# Fitting a nanobody to translation initiation factor 5A

An exposed β-sheet poses a mixed chemical problem: a binder must cover nonpolar side chains while satisfying the polar groups between them. On translation initiation factor 5A from Methanopyrus kandleri, the site combined methionines, a valine and a tyrosine with a glutamine, exposed backbone and nearby acidic residues.

Target sequence: MDVAVKKVEVRQLKKGKYIMIDDEPCKIVEYTTSSPGKHGSAKARIVAVGLFDGKKRTLTKPVDAKVDVPVIERKTAQVVSDMGDTVQLMDMETYETFEVQKPEDEELASQLEPGTMVEYMEAAGKRKIVGIKEEE

Starting nanobody: QWQLVESGGGLVQAGGSLRLSCTASGFTLSERMSGWYRQTAGNEREWVAFIRPGGVTVYADSVKGRFTISRDNAKNTVYLQMNSLKPEDTAVYYCATLRVKVSSKMSWGQGTPVTVSS

Predicted structure:
Amino acid sequence: MDVAVKKVEVRQLKKGKYIMIDDEPCKIVEYTTSSPGKHGSAKARIVAVGLFDGKKRTLTKPVDAKVDVPVIERKTAQVVSDMGDTVQLMDMETYETFEVQKPEDEELASQLEPGTMVEYMEAAGKRKIVGIKEEE
Amino acid sequence: QWQLVESGGGLVQAGGSLRLSCTASGFTLSERMSGWYRQTAGNEREWVAFIRPGGVTVYADSVKGRFTISRDNAKNTVYLQMNSLKPEDTAVYYCATLRVKVSSKMSWGQGTPVTVSS
Repeated sequence: MDVAVKKVEVRQLKKGKYIMIDDEPCKIVEYTTSSPGKHGSAKARIVAVGLFDGKKRTLTKPVDAKVDVPVIERKTAQVVSDMGDTVQLMDMETYETFEVQKPEDEELASQLEPGTMVEYMEAAGKRKIVGIKEEE
Repeated sequence: QWQLVESGGGLVQAGGSLRLSCTASGFTLSERMSGWYRQTAGNEREWVAFIRPGGVTVYADSVKGRFTISRDNAKNTVYLQMNSLKPEDTAVYYCATLRVKVSSKMSWGQGTPVTVSS
């Protein structure tokens, strides 16, 4: 399955940016560089946390290496059904229906009844609810 | 003041058809997302179909190709044409509406039972 990514040089990254590691979109939480030896490029050590699995990952690459950065989309959906551990959403632009896990935040999860408008994030073919969509 | 009243449920043999109706009073259906849910004993209500104010229809995978939702604005009524019925379609069918583009609570009818015998 094709996922939307961009190629960027590692030097363009920093804490708070995103990176694909092991097919997971991750948020960078540490970014440190070292001086090169006499014959090499500076290297960056990156520590990042998976956006969907929460797992910590480490990557070391030369700063001129290219890596994949996920395209992150924020979209609006309406809750159609409460399925127990998941909710069924309908995207308000495409009308596609799909299930997502309820968020771990109990206050947010308690608000997910049929009719509730939500904002969800989509990256690397994965989706999660990020909040209630504010009314005008 | 506000009501949704379903009708058209009943007993039908597998392979048969039924047409459900839901008439609203106290508000205008064409300004809302309107549709149908169904429920079997001990389970949560399952979404079946919606029709939007602009007439775009959306269906659950389990009913695509067999069920058709439509709306008659002059009668303030939404319909569910159910064809090729299966015993698995046996449920209480509820009419439902909600406002578009804002969070709102679902407004529900009282339900109309449908039984599909084998």

All structures and outcomes were computed, so each verdict reflects a prediction and not an experiment. Numbering is sequential along each chain, with no antibody scheme.

Initially, the binder's framework residues Y37 and W47 lay against target V80, M33 in CDR1 met target M90, and CDR2 covered target V80, M90 and Y95. CDR3 reached target Q78, P114, G115 and M117. Each design was made from, and compared with, the best so far, called the template.

## 1. L98Y and R99Q

Combining L98Y and R99Q in CDR3 ranked worse. L98 had rested against target Q78 and G115, while R99 grazed that glutamine. The new design could not be placed reliably, so contacts could not explain the loss or assign it to either change.

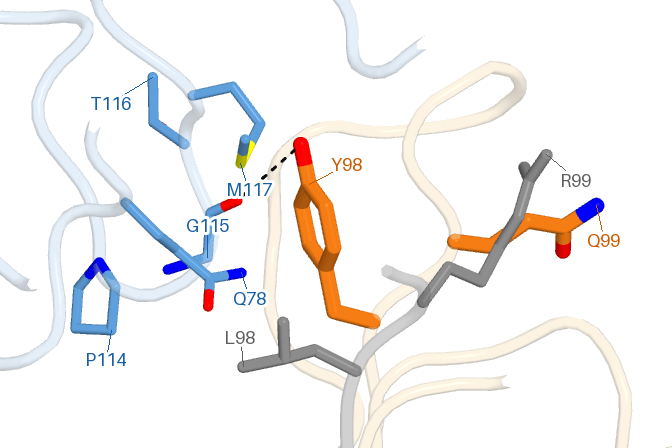
L98Y and R99Q, with old side chains gray and new ones orange, near target Q78, P114, G115, T116 and M117 in blue. These views use one predicted model apiece and draw its polar contacts as dashes; only those that persist from model to model count as bonds in the text.

## 2. V102W

The CDR3 change V102W probably ranked worse. Valine had brushed target Q78, G115, M117 and E135, whereas tryptophan found no consistent partner. Binder K105 and M106 gained contacts, but V56 and V58 left target Y95, and S103 lost its hydrogen bond to the target M117 backbone. The large ring may have disturbed the wider fit.

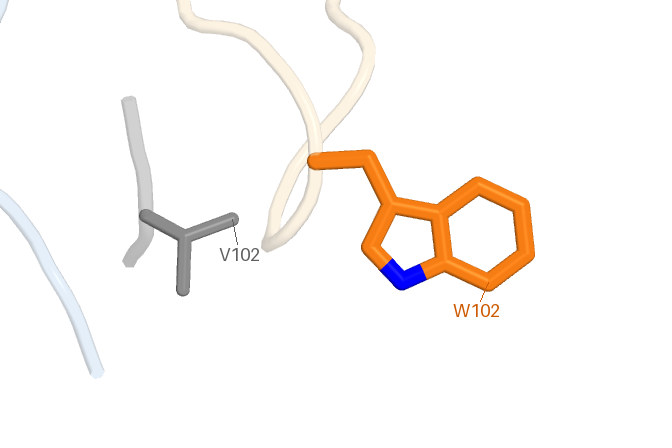
V102W, with the old binder overlaid on the new pose.

## 3. R52M and L98A

Together, R52M in CDR2 and L98A in CDR3 were predicted to strengthen binding. R52 had packed against target Y95 and hydrogen-bonded to it. Methionine gave up that bond but touched both target M90 and Y95, plausibly suiting this largely nonpolar patch better than a charge did.

A98 only skimmed target Q78, and binder M33 now settled against that glutamine. Neither change was tested alone, so the credit could not be divided. Both entered the template.

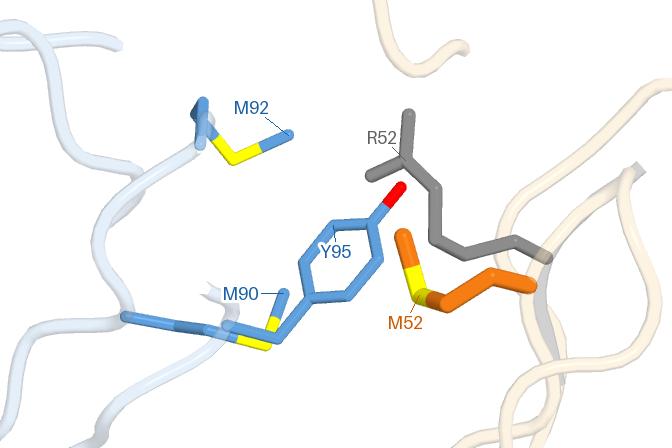
R52M beside target M90, M92 and Y95.

## 4. M33F and S103R

The design carrying M33F in CDR1 and S103R in CDR3 ranked worse. F33 kept the contact with target Q78 and added target M92. R103 formed a salt bridge with target E134 in place of serine's hydrogen bond to the target M117 backbone, and binder S104 lost its backbone bond to target G115. Those losses may have outweighed the gains, though either change could have been responsible.

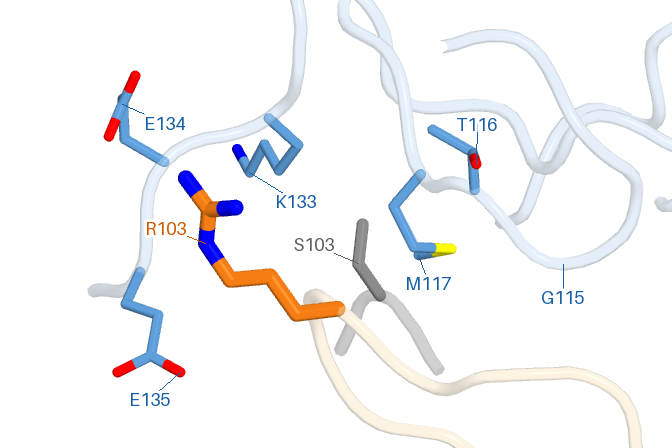
S103R near target M117, K133, E134 and E135.

## 5. V100I

V100I in CDR3 ranked slightly better and was carried forward. Valine had hardly reached target M92, while isoleucine, one carbon larger, packed against it. Closer nonpolar contact probably helped, although binder W47 lost its contacts with target S81 and Q88.

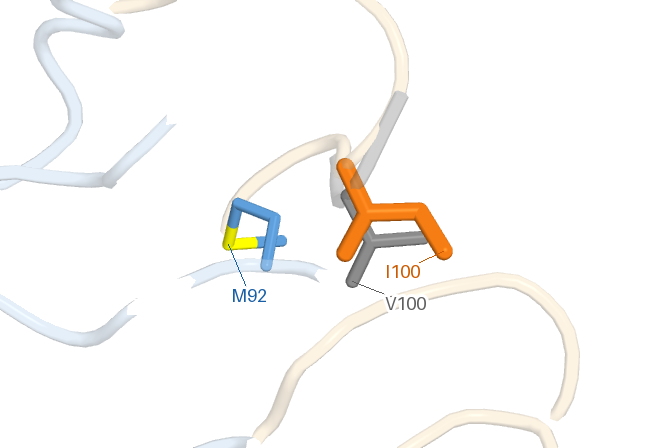
V100I beside target M92.

## 6. M33T

M33T in CDR1 was predicted to strengthen binding and joined the template. Methionine had simply leaned on target Q78, whereas threonine hydrogen-bonded to it. A glutamine amide can both donate and accept hydrogen bonds, so a short side chain bearing a hydroxyl was plausibly a better partner.

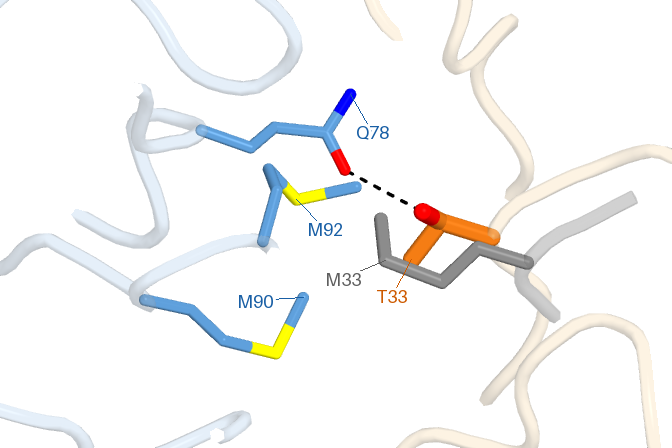
M33T with target Q78, M90 and M92.

## 7. K101D

With K101D in CDR3, the design ranked far worse. Lysine had made glancing contact with target E135, and aspartate held no stable contact. The binder shifted, separating T33 and R99 from target Q78 and I100 from target M92, while bringing its E44 near the similarly charged target D82. Reversing a charge near an acidic stretch may have caused repulsion, which needs no close contact.

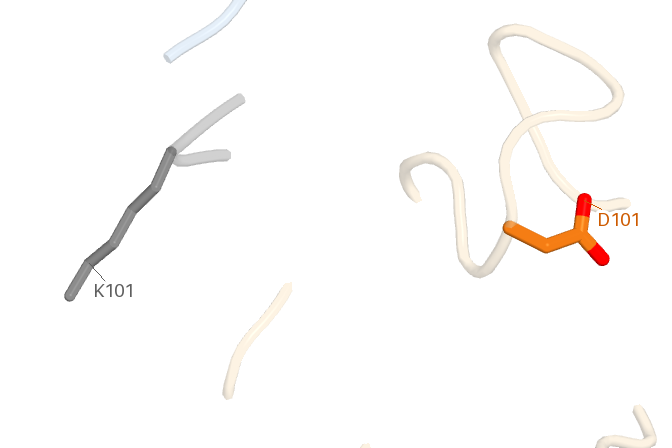
K101D, with the old binder superimposed on the new pose.

## 8. T33L and I100L

Pairing T33L in CDR1 with I100L in CDR3 left the ranking about the same. The hydrogen bonds from binder positions 33 and 99 to target Q78 disappeared, and L100 only brushed target M92 and M117. New contacts elsewhere, including a salt bridge from binder K105 to target E113, may have compensated. The template kept T33 and I100.

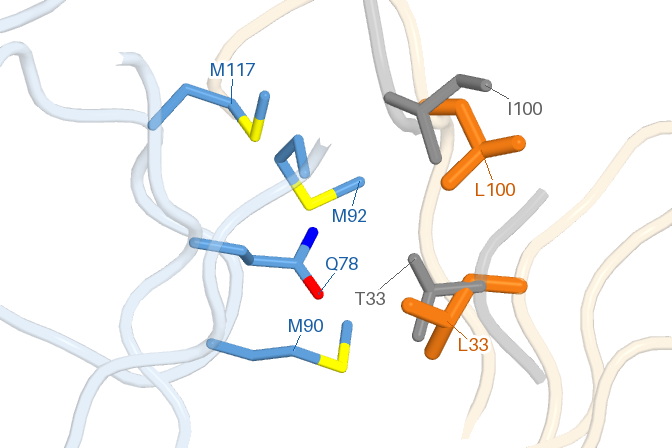
T33L and I100L near target Q78, M90, M92 and M117.

## 9. K105A

K105A in CDR3 was predicted to weaken binding. Both side chains touched target E113 and P114 only lightly, so local contacts explained little. Despite gains elsewhere, binder R99 and S103 lost hydrogen bonds to target Q78 and M117 respectively, and I100 left target M92. Lysine may have helped position the loop through attraction to the nearby glutamate.

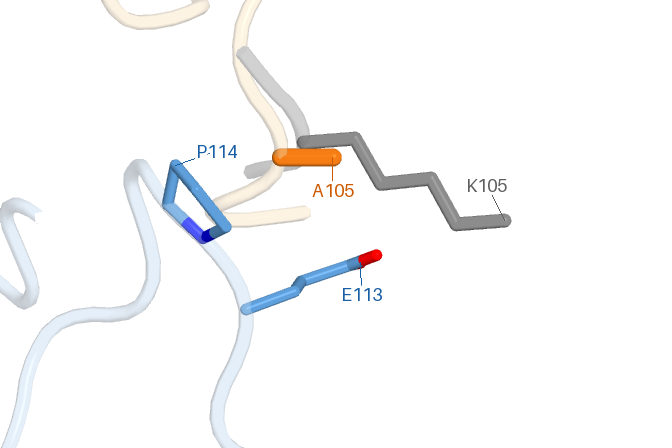
K105A beside target E113 and P114.

## 10. S103L

The CDR3 change S103L ranked worse. Serine had hydrogen-bonded to the backbone of target M117 and K133, while leucine rested against target I132 instead. A hydrocarbon side chain cannot satisfy backbone polar groups, which likely made this a poor exchange.

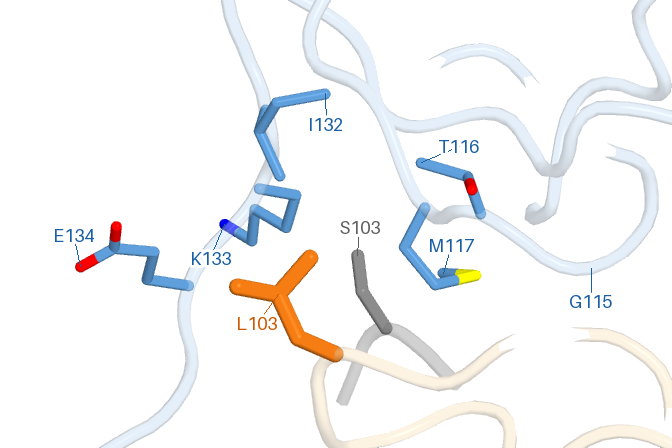
S103L near target M117, I132 and K133.

## 11. V102M

Predicted binding was essentially unchanged by V102M in CDR3. Valine had grazed target M117 and E135, and methionine lay more fully against the glutamate. Nonpolar contact with a charged residue probably offered little, and V102 stayed in the template.

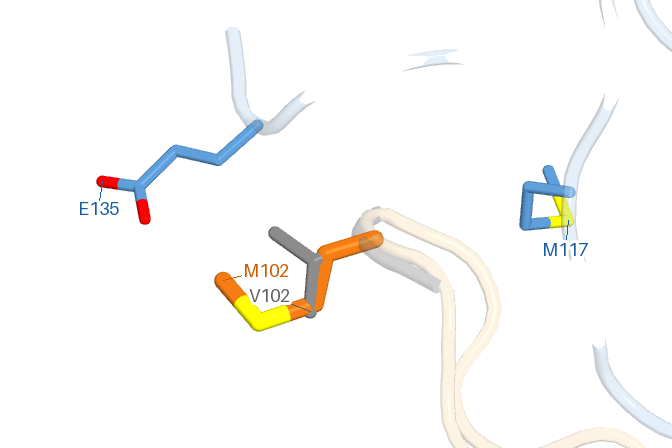
V102M with target M117 and E135.

## 12. R99S

R99S in CDR3 ranked about level with the template and was not adopted. Serine preserved the backbone hydrogen bond to target Q78, suggesting that arginine's length and charge were dispensable. Gains elsewhere, including a salt bridge between binder K105 and target E113, brought no clear advantage.

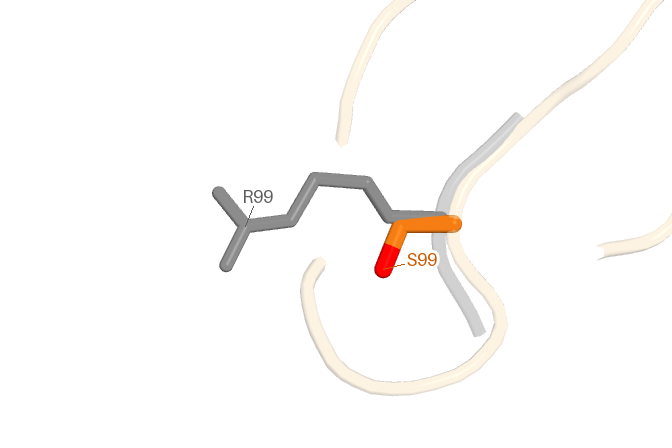
Close-up of R99S in the binder.

## 13. R99I

R99I, at the same CDR3 position, was predicted to weaken binding greatly. No reliable pose emerged, leaving the fate of the backbone bond to target Q78 unknown. Since both arginine and serine were tolerated, isoleucine's hydrophobicity or its branching next to the backbone may have disfavored the loop's shape.

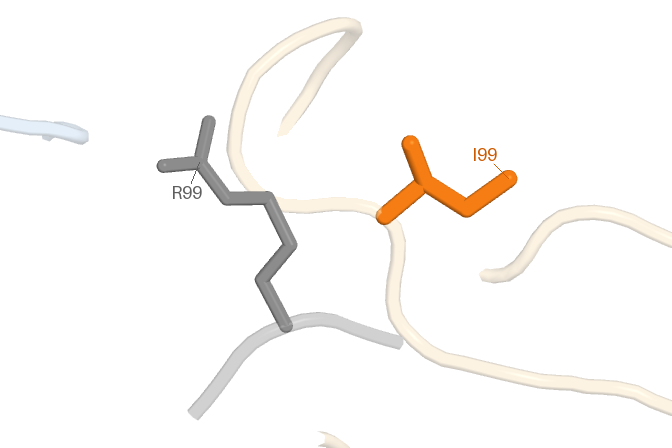
R99I, with the old binder laid over the new pose.

## 14. R99H and K105D

Making R99H and K105D together in CDR3 gave a design that ranked far worse. R99 had bonded to target Q78, and K105 had lain near target E113 and P114, but the new pose was too uncertain to interpret. Repulsion between aspartate and that glutamate was plausible, though its effect could not be separated from the histidine's.

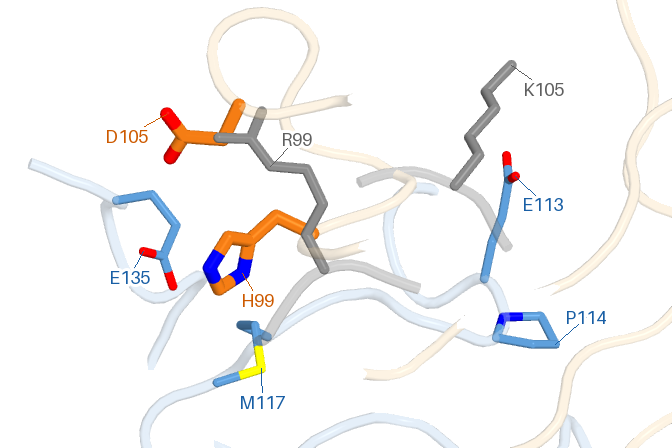
R99H and K105D with target E113, P114, M117 and E135.

## 15. S103W

S103W in CDR3 ranked worse. Serine's bonds to the target M117 and K133 backbone gave way to tryptophan packing across target Q78, M90, M92, Y95 and M117. The binder moved, T33 and R99 lost target Q78, I100 lost target M92, and E44 approached target D82. The ring apparently won its broad contact by displacing other useful ones.

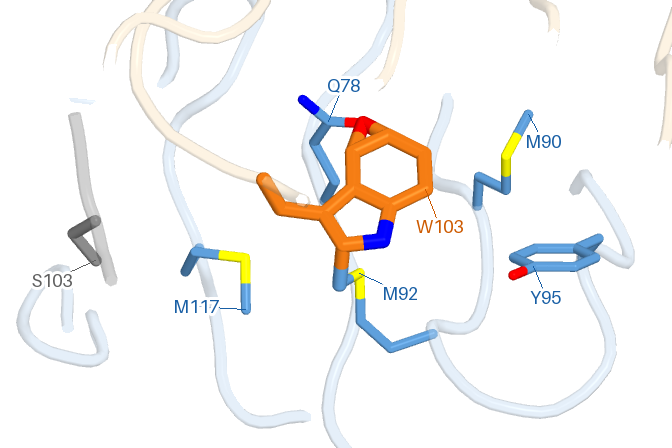
S103W near target Q78, M90, M92, Y95 and M117, with the old binder overlaid on the new pose.

## The best design and what the target favored

The best was design 6, which carried M33T, R52M, L98A and V100I. It ranked far better than the starting nanobody, and its interface was predicted with moderate confidence.

Final sequence: QWQLVESGGGLVQAGGSLRLSCTASGFTLSERTSGWYRQTAGNEREWVAFIMPGGVTVYADSVKGRFTISRDNAKNTVYLQMNSLKPEDTAVYYCATARIKVSSKMSWGQGTPVTVSS

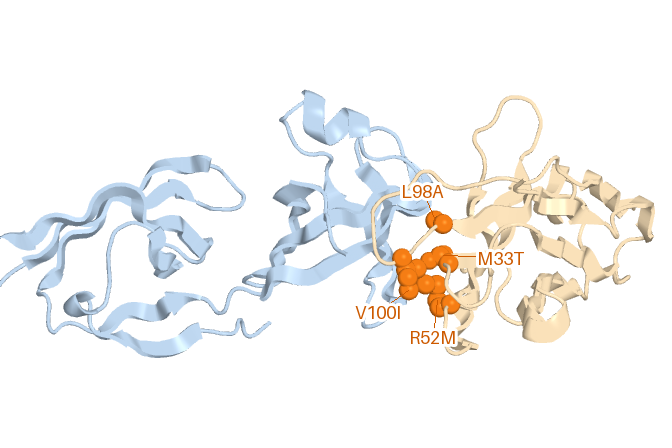
The final complex, with the target pale blue, the binder pale orange and side chains that differ from the start as orange spheres.

The predictions favored nonpolar cover over the target's strands. Binder W47 and F50 covered target V80, F50 and M52 met target M90, and M52, V56 and V58 lay against target Y95. Methionine at 52 was favored together with a small alanine at 98, and isoleucine at 100 offered slightly better reach to target M92.

Polar groups completed the modelled interface. Binder T33 and the R99 backbone bonded to target Q78, although a design lacking both bonds held level. Binder Y37, S103 and M106 bonded to the target backbone, and every design replacing the small hydroxyl side chain at 103 with something larger ranked worse.

The predictions also favored keeping lysines at binder positions 101 and 105, near the target's glutamates. They argued against aspartate at 101, alanine at 105, isoleucine at 99 and probably tryptophan at 102, and against extra bulk that cost CDR3 its hydrogen bonds to the target backbone.